# Designing a minibinder against a response regulator's mixed surface

How do you cover exposed hydrophobic side chains while also satisfying the charges and backbone groups around them? That was the problem posed by this site on a gammaproteobacterial DNA-binding response regulator, where aromatics and valines lay among acids and arginines.

Target sequence: MDEAGRIRVLIVDDEPPAVERLSALVSGFSDCRVVGCESRSERVLDRCRQLRPDAVLLDVEMPGRSGLDIAAGIRDLDPVPAVIFITAHDQYAVEAFDVEAVDYVVKPVREARLRHALDRVASARGFDQGWVSARIGERLVRIALDQIRAFTAEDKCTLVHAVGAQAVMDDPLKSIEAEFGDRFVRIHRNALASRYHLRSLYTDRGDVARVEIEGIDLQPEVSRRNHTLVKKLLSGAL

Starting binder: SEENYEKLLELFYQALDAFIDALFRYRRRGRLSYEELVNSEEFRRAREFMAELFRAWKNGDPPSSFDEDSVEEFKRLLQ

Predicted complex (target, then binder):
């Protein structure tokens, strides 16, 4: 794996359970790496200088210096890390918009929201988030993983359902699932869906469970075996 | 209630995404600093809307005008 292409993340929070949770979530993202944790507000700027992270997950409420003051100091660094605020209280809400951040995540931190925030960092900074090789007609193309919403099996091939495009791969869903399981989950023997773009789970007129997926006009069936996982993903329990 | 909390959080994130996306678009096109942009006439109402949502979400007491329709209108104004 090319670790030089991964988003280097510094976690800043004074509560050990919060650090442990955020570290676990970030470590589960194949395009990210935790490069440090800091619990002392006064040390954060020095840690940024030492570690040179690409992104800082910054708790707004910390003893000593506030997360807002820390973020203001971060803007003077070279290079300037992207800041993602993690906030539990809205007493800082109005003031948080005075300081430029890439995104805001409300506690309790949900995997999909953190994934979304880190996707904003990746996009803004030109990180390679991975891609699949697929065909549109006779053309061989690369489709970025963050654009893909679902894979469905057809007879002898796999359809790639991306925002604004549909393409064909020869790779079976099993191989795709094995390689990209941190972004896509099996919802049916014939379908993988983005973990982070599930919009709803419903039962159609024929009593078949289906999902709506953000960014595409596809409502794939969800098997009974996978129903509980999909429900947990939509509720934020994962 | 828990259902109301989930609904408000989803609406909050929809509005937040639209606001952040709009700020990035205008930053690229303009020469304004972030502070100047967020306080500009174009974004002053939007910033106030976001602050109101954040406060209402914390208190579990959304403004009577906050619903799916108000968020969709907010998104359209930011296009």
């Amino acid at each position: 794996m090319d670790e030089a292409g991964r988003i280097r993340v510094l976690i800043v929070d004074d509560e050990p359970p919060a650090v442990e949770r955020l570290s676990a979530l970030v470590s589960g993202f194949s395009d990210c790496r935790v490069v440090g944790c800091e619990s002392r507000s006064e040390r954060v700027l020095d840690r940024c200088r030492q570690l040179r992270p690409d992104a800082v997950l910054l708790d707004v409420e910390m003893p000593g210096r506030s997360g807002l003051d820390i973020a203001a100091g971060i803007r003077d660094l070279d290079p300037v890390p992207a800041v993602i605020f993690i906030t539990a209280h809205d007493q800082y809400a109005v003031e948080a918009f005075d300081v430029e951040a890439v995104d805001y995540v409300v506690k309790p931190v949900r995997e999909a929201r953190l994934r979304h925030a880190l996707d904003r960092v990746a996009s803004a900074r030109g990180f390679d988030q991975g891609w699949v090789s697929a065909r549109i007609g006779e053309r061989l193309v690369r489709i970025a993983l963050d654009q893909i919403r679902a894979f469905t099996a057809e007879d002898k091939c796999t359809l790639v359902h991306a925002v604004g495009a549909q393409a064909v791969m020869d790779d079976p869903l099993k191989s795709i699932e094995a390689e990209f399981g941190d972004r896509f989950v099996r919802i049916h023997r014939n379908a993988l869906a983005s973990r982070y773009h599930l919009r709803s789970l419903y039962t159609d007129r024929g009593d078949v469970a289906r999902v709506e997926i953000e960014g595409i006009d596809l409502q794939p069936e969800v098997s009974r075996r996978n129903h509980t996982l999909v429900k947990k993903l939509l509720s934020g329990a994962l | 209630s828990e259902e109301n909390y989930e609904k408000l959080l989803e609406l909050f994130y929809q509005a937040l995404d639209a606001f952040i996306d709009a700020l990035f678009r205008y930053r690229r096109r303009g020469r304004l600093s972030y502070e100047e942009l967020v306080n500009s006439e174009e974004f002053r109402r939007a910033r106030e809307f976001m602050a109101e949502l954040f406060r209402a979400w914390k208190n579990g007491d959304p403004p009577s005008s906050f619903d799916e329709d108000s968020v969709e209108e907010f998104k359209r104004l930011l296009q």

The binder had 79 residues, so any higher residue number below belongs to the target. All structures and binding outcomes came from computation, not experiment. Each design was compared with the parent sequence, meaning the best one so far.

## Helices 1 and 3 across the site

The first design was L16->V + D17->Q + R27->Q. L16 had packed on target F97 and Y104, D17 had engaged R113, H116 and R120, and R27 had paired with E100. With these mutations, the binder was predicted to bind far worse. No reliable pose emerged. Losing salt bridges and hydrophobic bulk together was a plausible cause.

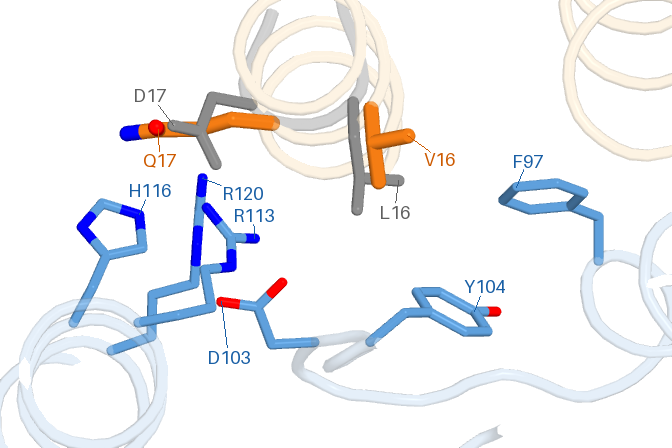
D17->Q and L16->V overlaid on the parent pose near target F97, Y104, R113 and R120, with old side chains gray, new ones orange and target residues blue. Only one of the repeated predictions is pictured each time, with dashes for its possible hydrogen bonds; only those that persist from model to model count as bonds in the text.

W57->M + K58->Q changed helix 3 where it touched target V106 and D90, respectively. Predicted affinity improved, and this became the parent sequence. M57 only grazed H89 and V106, while Q58 rested against H89. These modest contacts did not explain the gain.

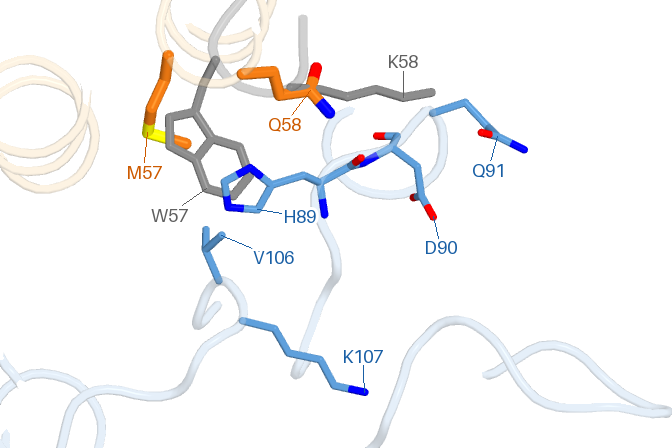
K58->Q and W57->M beside target H89, D90 and V106.

## Around target F97

In L16->F + Y34->F, the leucine had lain on target F97 and Y104, while helix 2's tyrosine had hydrogen-bonded to the F97 backbone and covered D98 through E100. Once both were introduced, the modelled interaction weakened sharply. F34, lacking the hydroxyl, touched only E100. F16 added D103, but binder I20 lost D103 and Y104, suggesting crowding as well as a missing hydrogen bond.

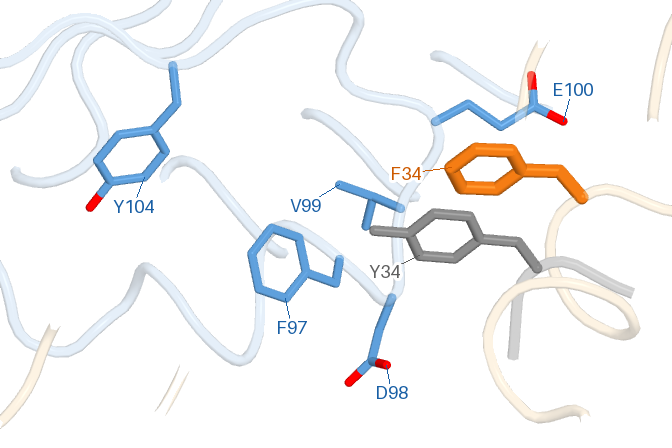
Y34->F beside target F97, D98, V99 and E100.

F19->M + R28->Y replaced a ring lying on target F97 and an arginine without a stable contact. Given this pair, the binder was expected to bind worse. M19 still reached F97 and Y28 stayed unengaged, but binder F12 lost F97 and I20 lost Y104. Methionine may have supported the surrounding packing less well.

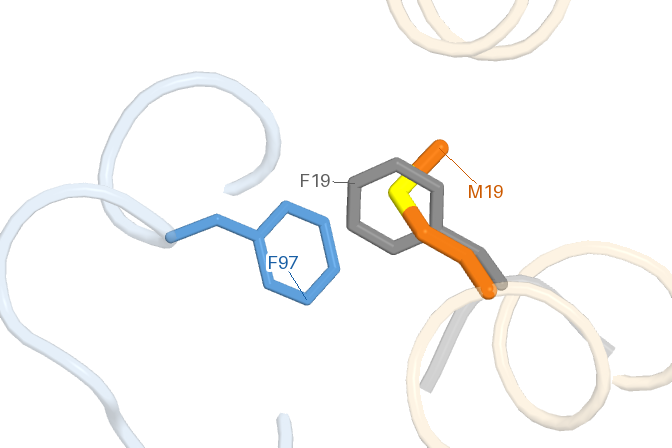
F19->M next to target F97.

R28->A + R47->K + M50->L changed that same unengaged arginine and two helix 3 residues touching target F97, with R47 also bridging to D98. The affinity prediction rose, making this the new parent sequence. K47 and L50 kept those contacts, and A28 made none. Leucine, less flexible than methionine, may have cost less to order, but no mutation was tested alone.

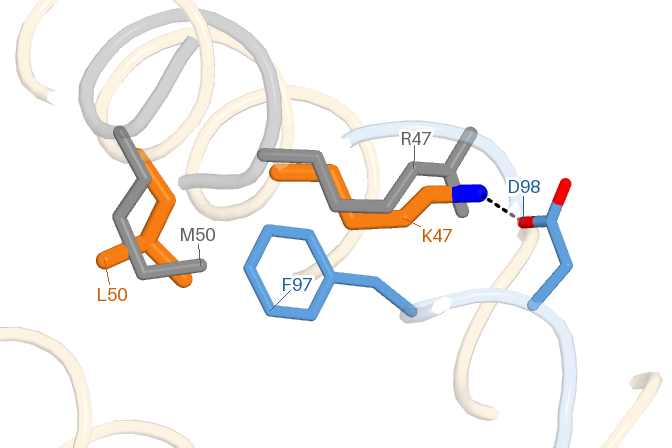
R47->K and M50->L against target F97 and D98.

## The target's loops and strand edge

Next came Y34->N + F54->R + Q58->E. Y34 had gripped target residues 97–100, F54 had covered H89, A93 and V106, and Q58 had brushed A88. The computed interaction became much weaker. N34 reached only E100. R54 and E58 found backbone hydrogen bonds to A88 and D90, respectively, but these probably could not repay the lost aromatic packing and E58's repulsion from D90.

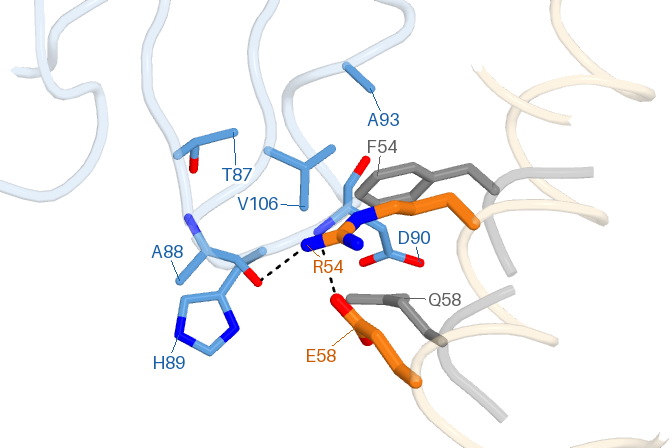
F54->R and Q58->E near target A88, D90, A93 and V106.

I20->V + V38->F altered an isoleucine packed on target D103, Y104 and R120, and a valine skimming F97 and D98. This binder was predicted to bind less well. V20 lost D103, and F38 settled on D98 and V99. Binder Y34's backbone hydrogen bond moved from F97 to E100, so the added ring may have displaced it.

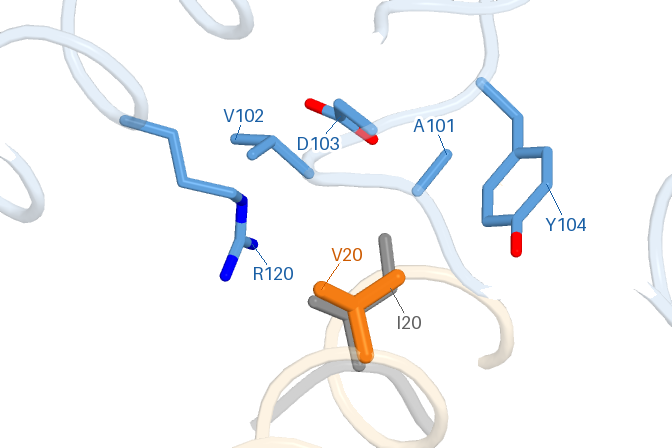
I20->V beside target D103, Y104 and R120.

F24->R + Y34->H combined a position barely reaching target V102 and R120 with the tyrosine bonded to F97's backbone. Predicted affinity stayed about level, and the parent sequence was retained. R24 sat near the like-charged R120. H34 hydrogen-bonded to the backbone of F97, D98 and E100 and packed on V99 and E100, apparently doing tyrosine's job with another polar ring.

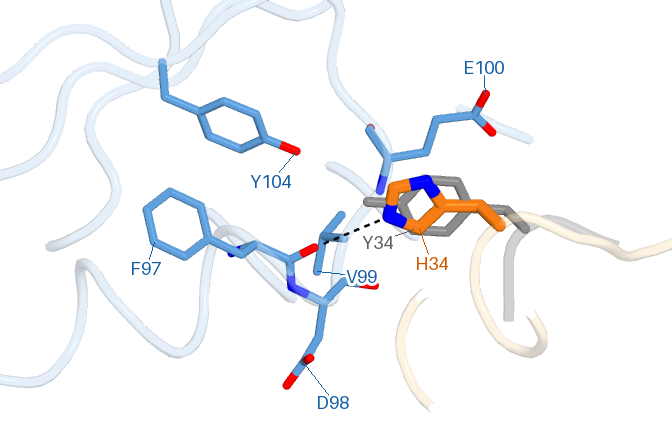
Y34->H along target F97 through E100.

F24->R + A51->G repeated the swap of that lightly engaged phenylalanine and removed a methyl resting on target V94. The modelled interaction again persisted essentially unaltered, so the parent sequence stood. R24 remained near R120, and G51 scarcely touched V94. Both positions therefore looked fairly tolerant.

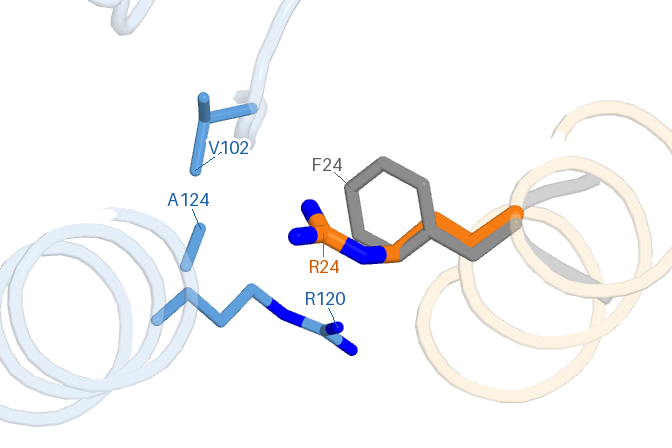
F24->R near target V102, R120 and A124.

## Target V106 and the neighbouring arginines

In Y13->I + D21->Q, the tyrosine had hydrogen-bonded to target V106's backbone and packed on V106 and R113, while the aspartate had paired with R120. So modified, the binder was expected to bind far worse. It had no dependable pose. Isoleucine lacked the hydroxyl and glutamine the charge, and either loss could have mattered.

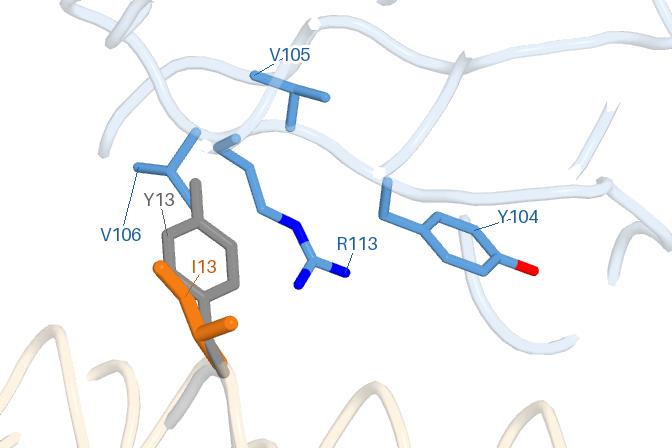
Y13->I overlaid on the parent pose near target V106 and R113.

F54->E + Q58->K + S65->D replaced the ring over target H89, A93 and V106, a glutamine grazing A88, and a loop serine with no lasting contact. Predicted affinity fell steeply. The complex could not be modelled confidently. I suspected the carboxylate at 54, placed on a largely nonpolar patch near acidic D90.

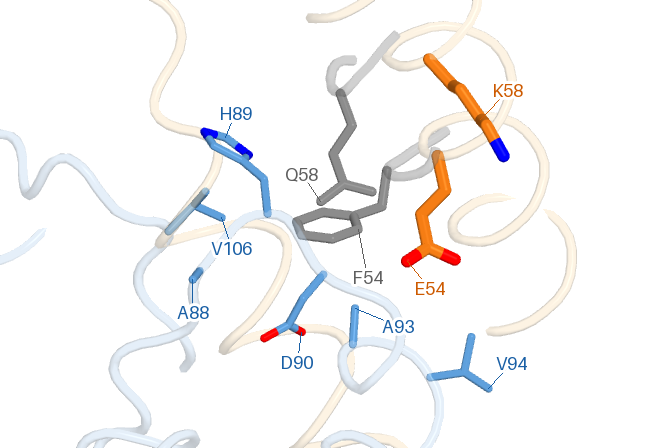
F54->E and Q58->K overlaid on the parent pose near target H89, D90, A93 and V106.

L9->E + L16->F changed one leucine brushing target V106 and R110 and another seated on F97 and Y104. With both in place, the computed interaction weakened greatly. E9 paired with R110, but binder E6 lost that bridge. F16 added V106, while binder D17 lost its hydrogen bond to H116. As in the earlier F16 design, the ring may have been too bulky for its neighbours.

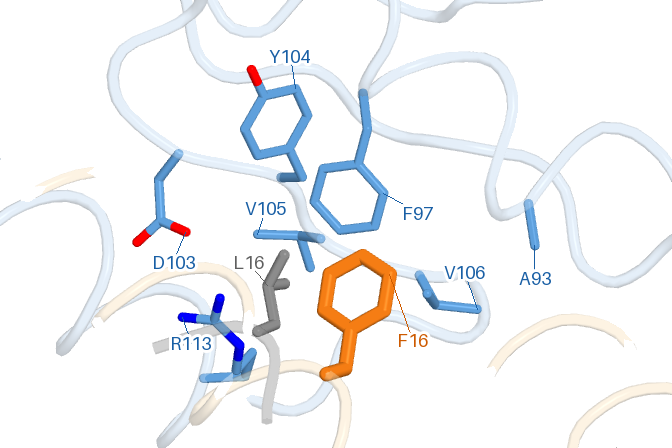
L16->F among target F97, Y104 and V106.

I20->L + F54->Q changed the residue lying on target D103, Y104 and R120 and the ring covering H89, A93 and V106. The resulting binder was predicted to bind worse. L20 traded Y104 for F97, and Q54 turned to hydrogen-bond with the backbone of D90 and Q91. Like R54's, these polar contacts seemed a poor exchange for hydrophobic cover.

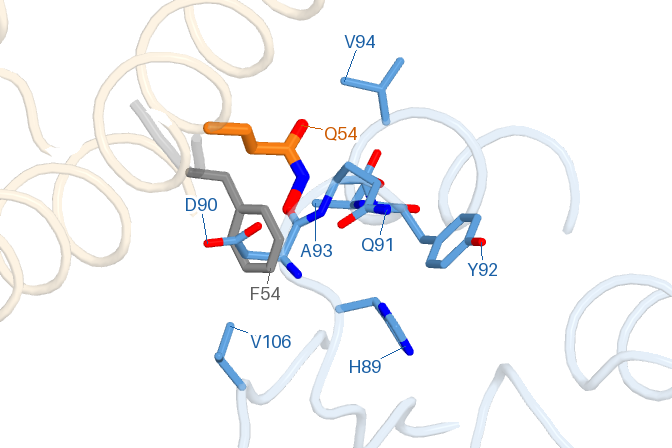
F54->Q near target H89, D90, Q91, A93 and V106.

E6->D + Y13->L shortened the acid paired with target R110 and replaced the tyrosine spanning V106 and R113. Expected affinity declined heavily. The pose shifted, and D6 made no steady contact, although binder E10 picked up R110. L13 touched V106 without a hydrogen bond. Together with the I13 design, this suggested that aliphatic packing could not substitute for tyrosine.

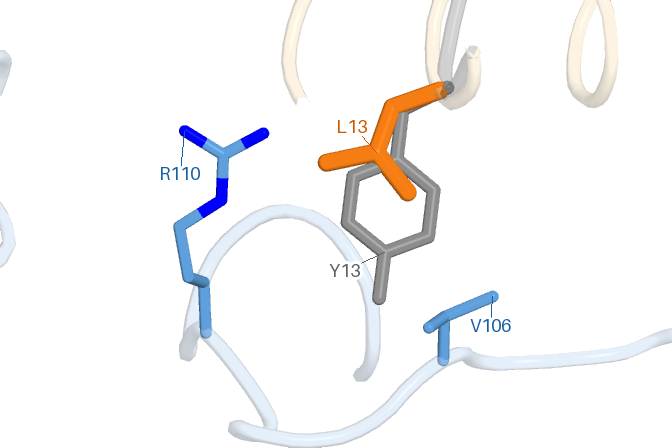
Y13->L near target V106 and R110, with the old binder overlaid on the new pose.

I20->R + M57->D put charges where the binder had packed on target D103, Y104 and R120, and on V106, respectively. The modelled interaction weakened. In a shifted pose, D57 had no stable partner. R20 bridged to D103 and bonded to V102's backbone, but lost Y104 and approached R113 and R120, whose repulsion probably offset those gains.

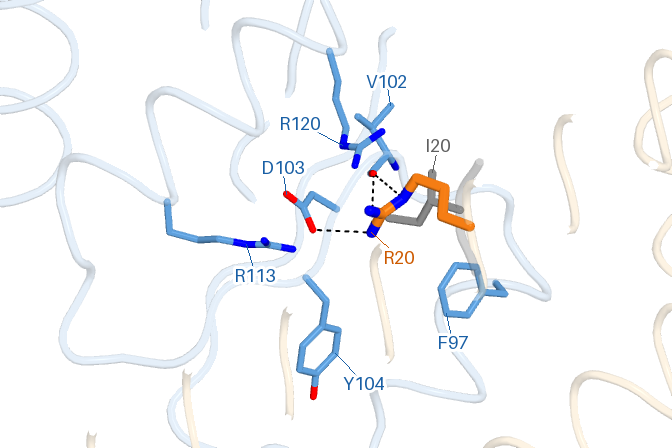
I20->R among target V102, D103, Y104, R113 and R120.

D17->Y + Y34->K replaced the acid engaging target R113, H116 and R120 and the ring bonded to F97's backbone. Given these mutations, the binder was predicted to bind far worse. It adopted a different pose, with Y17 on R113 and bonded to V106's backbone, and K34 barely reaching F97 through V99. Likely anchors on two helices had gone at once.

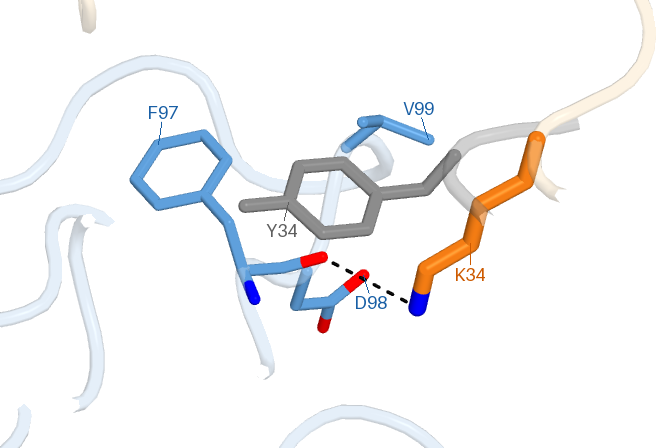
Y34->K near target F97, D98 and V99, with the old binder overlaid on the new pose.

## The whole interface

The best design carried R28->A + R47->K + M50->L + W57->M + K58->Q. It was predicted to bind better than the start, with a confidently modelled interface.

Final binder: SEENYEKLLELFYQALDAFIDALFRYRARGRLSYEELVNSEEFRRAKEFLAELFRAMQNGDPPSSFDEDSVEEFKRLLQ

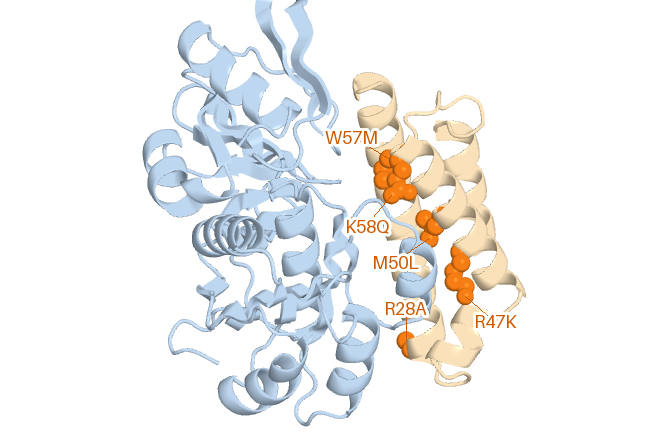
The final complex, with the target pale blue, the binder pale orange and side chains differing from the start as orange spheres.

Although mutations always came in groups, the predictions favored a close-fitting hydrophobic centre on target F97, Y104 and V106. That meant leucine at binder 16, isoleucine at 20 and phenylalanine at 19 and 54, supported by L50 and M57. Exposed target backbone suited rings able to hydrogen-bond: tyrosine at binder 13, and tyrosine or histidine at 34.

Around that centre, the models favored acids at binder 6, 17 and 21 facing target R110, R113 and R120, and bases at 27 and 47 facing E100 and D98. Binder 24 and 51 appeared more forgiving. The changes to avoid, by these predictions, were resizing 16, putting charge at 20, making 54 polar, and removing hydrogen-bonding rings or salt bridges, even when new contacts appeared in exchange.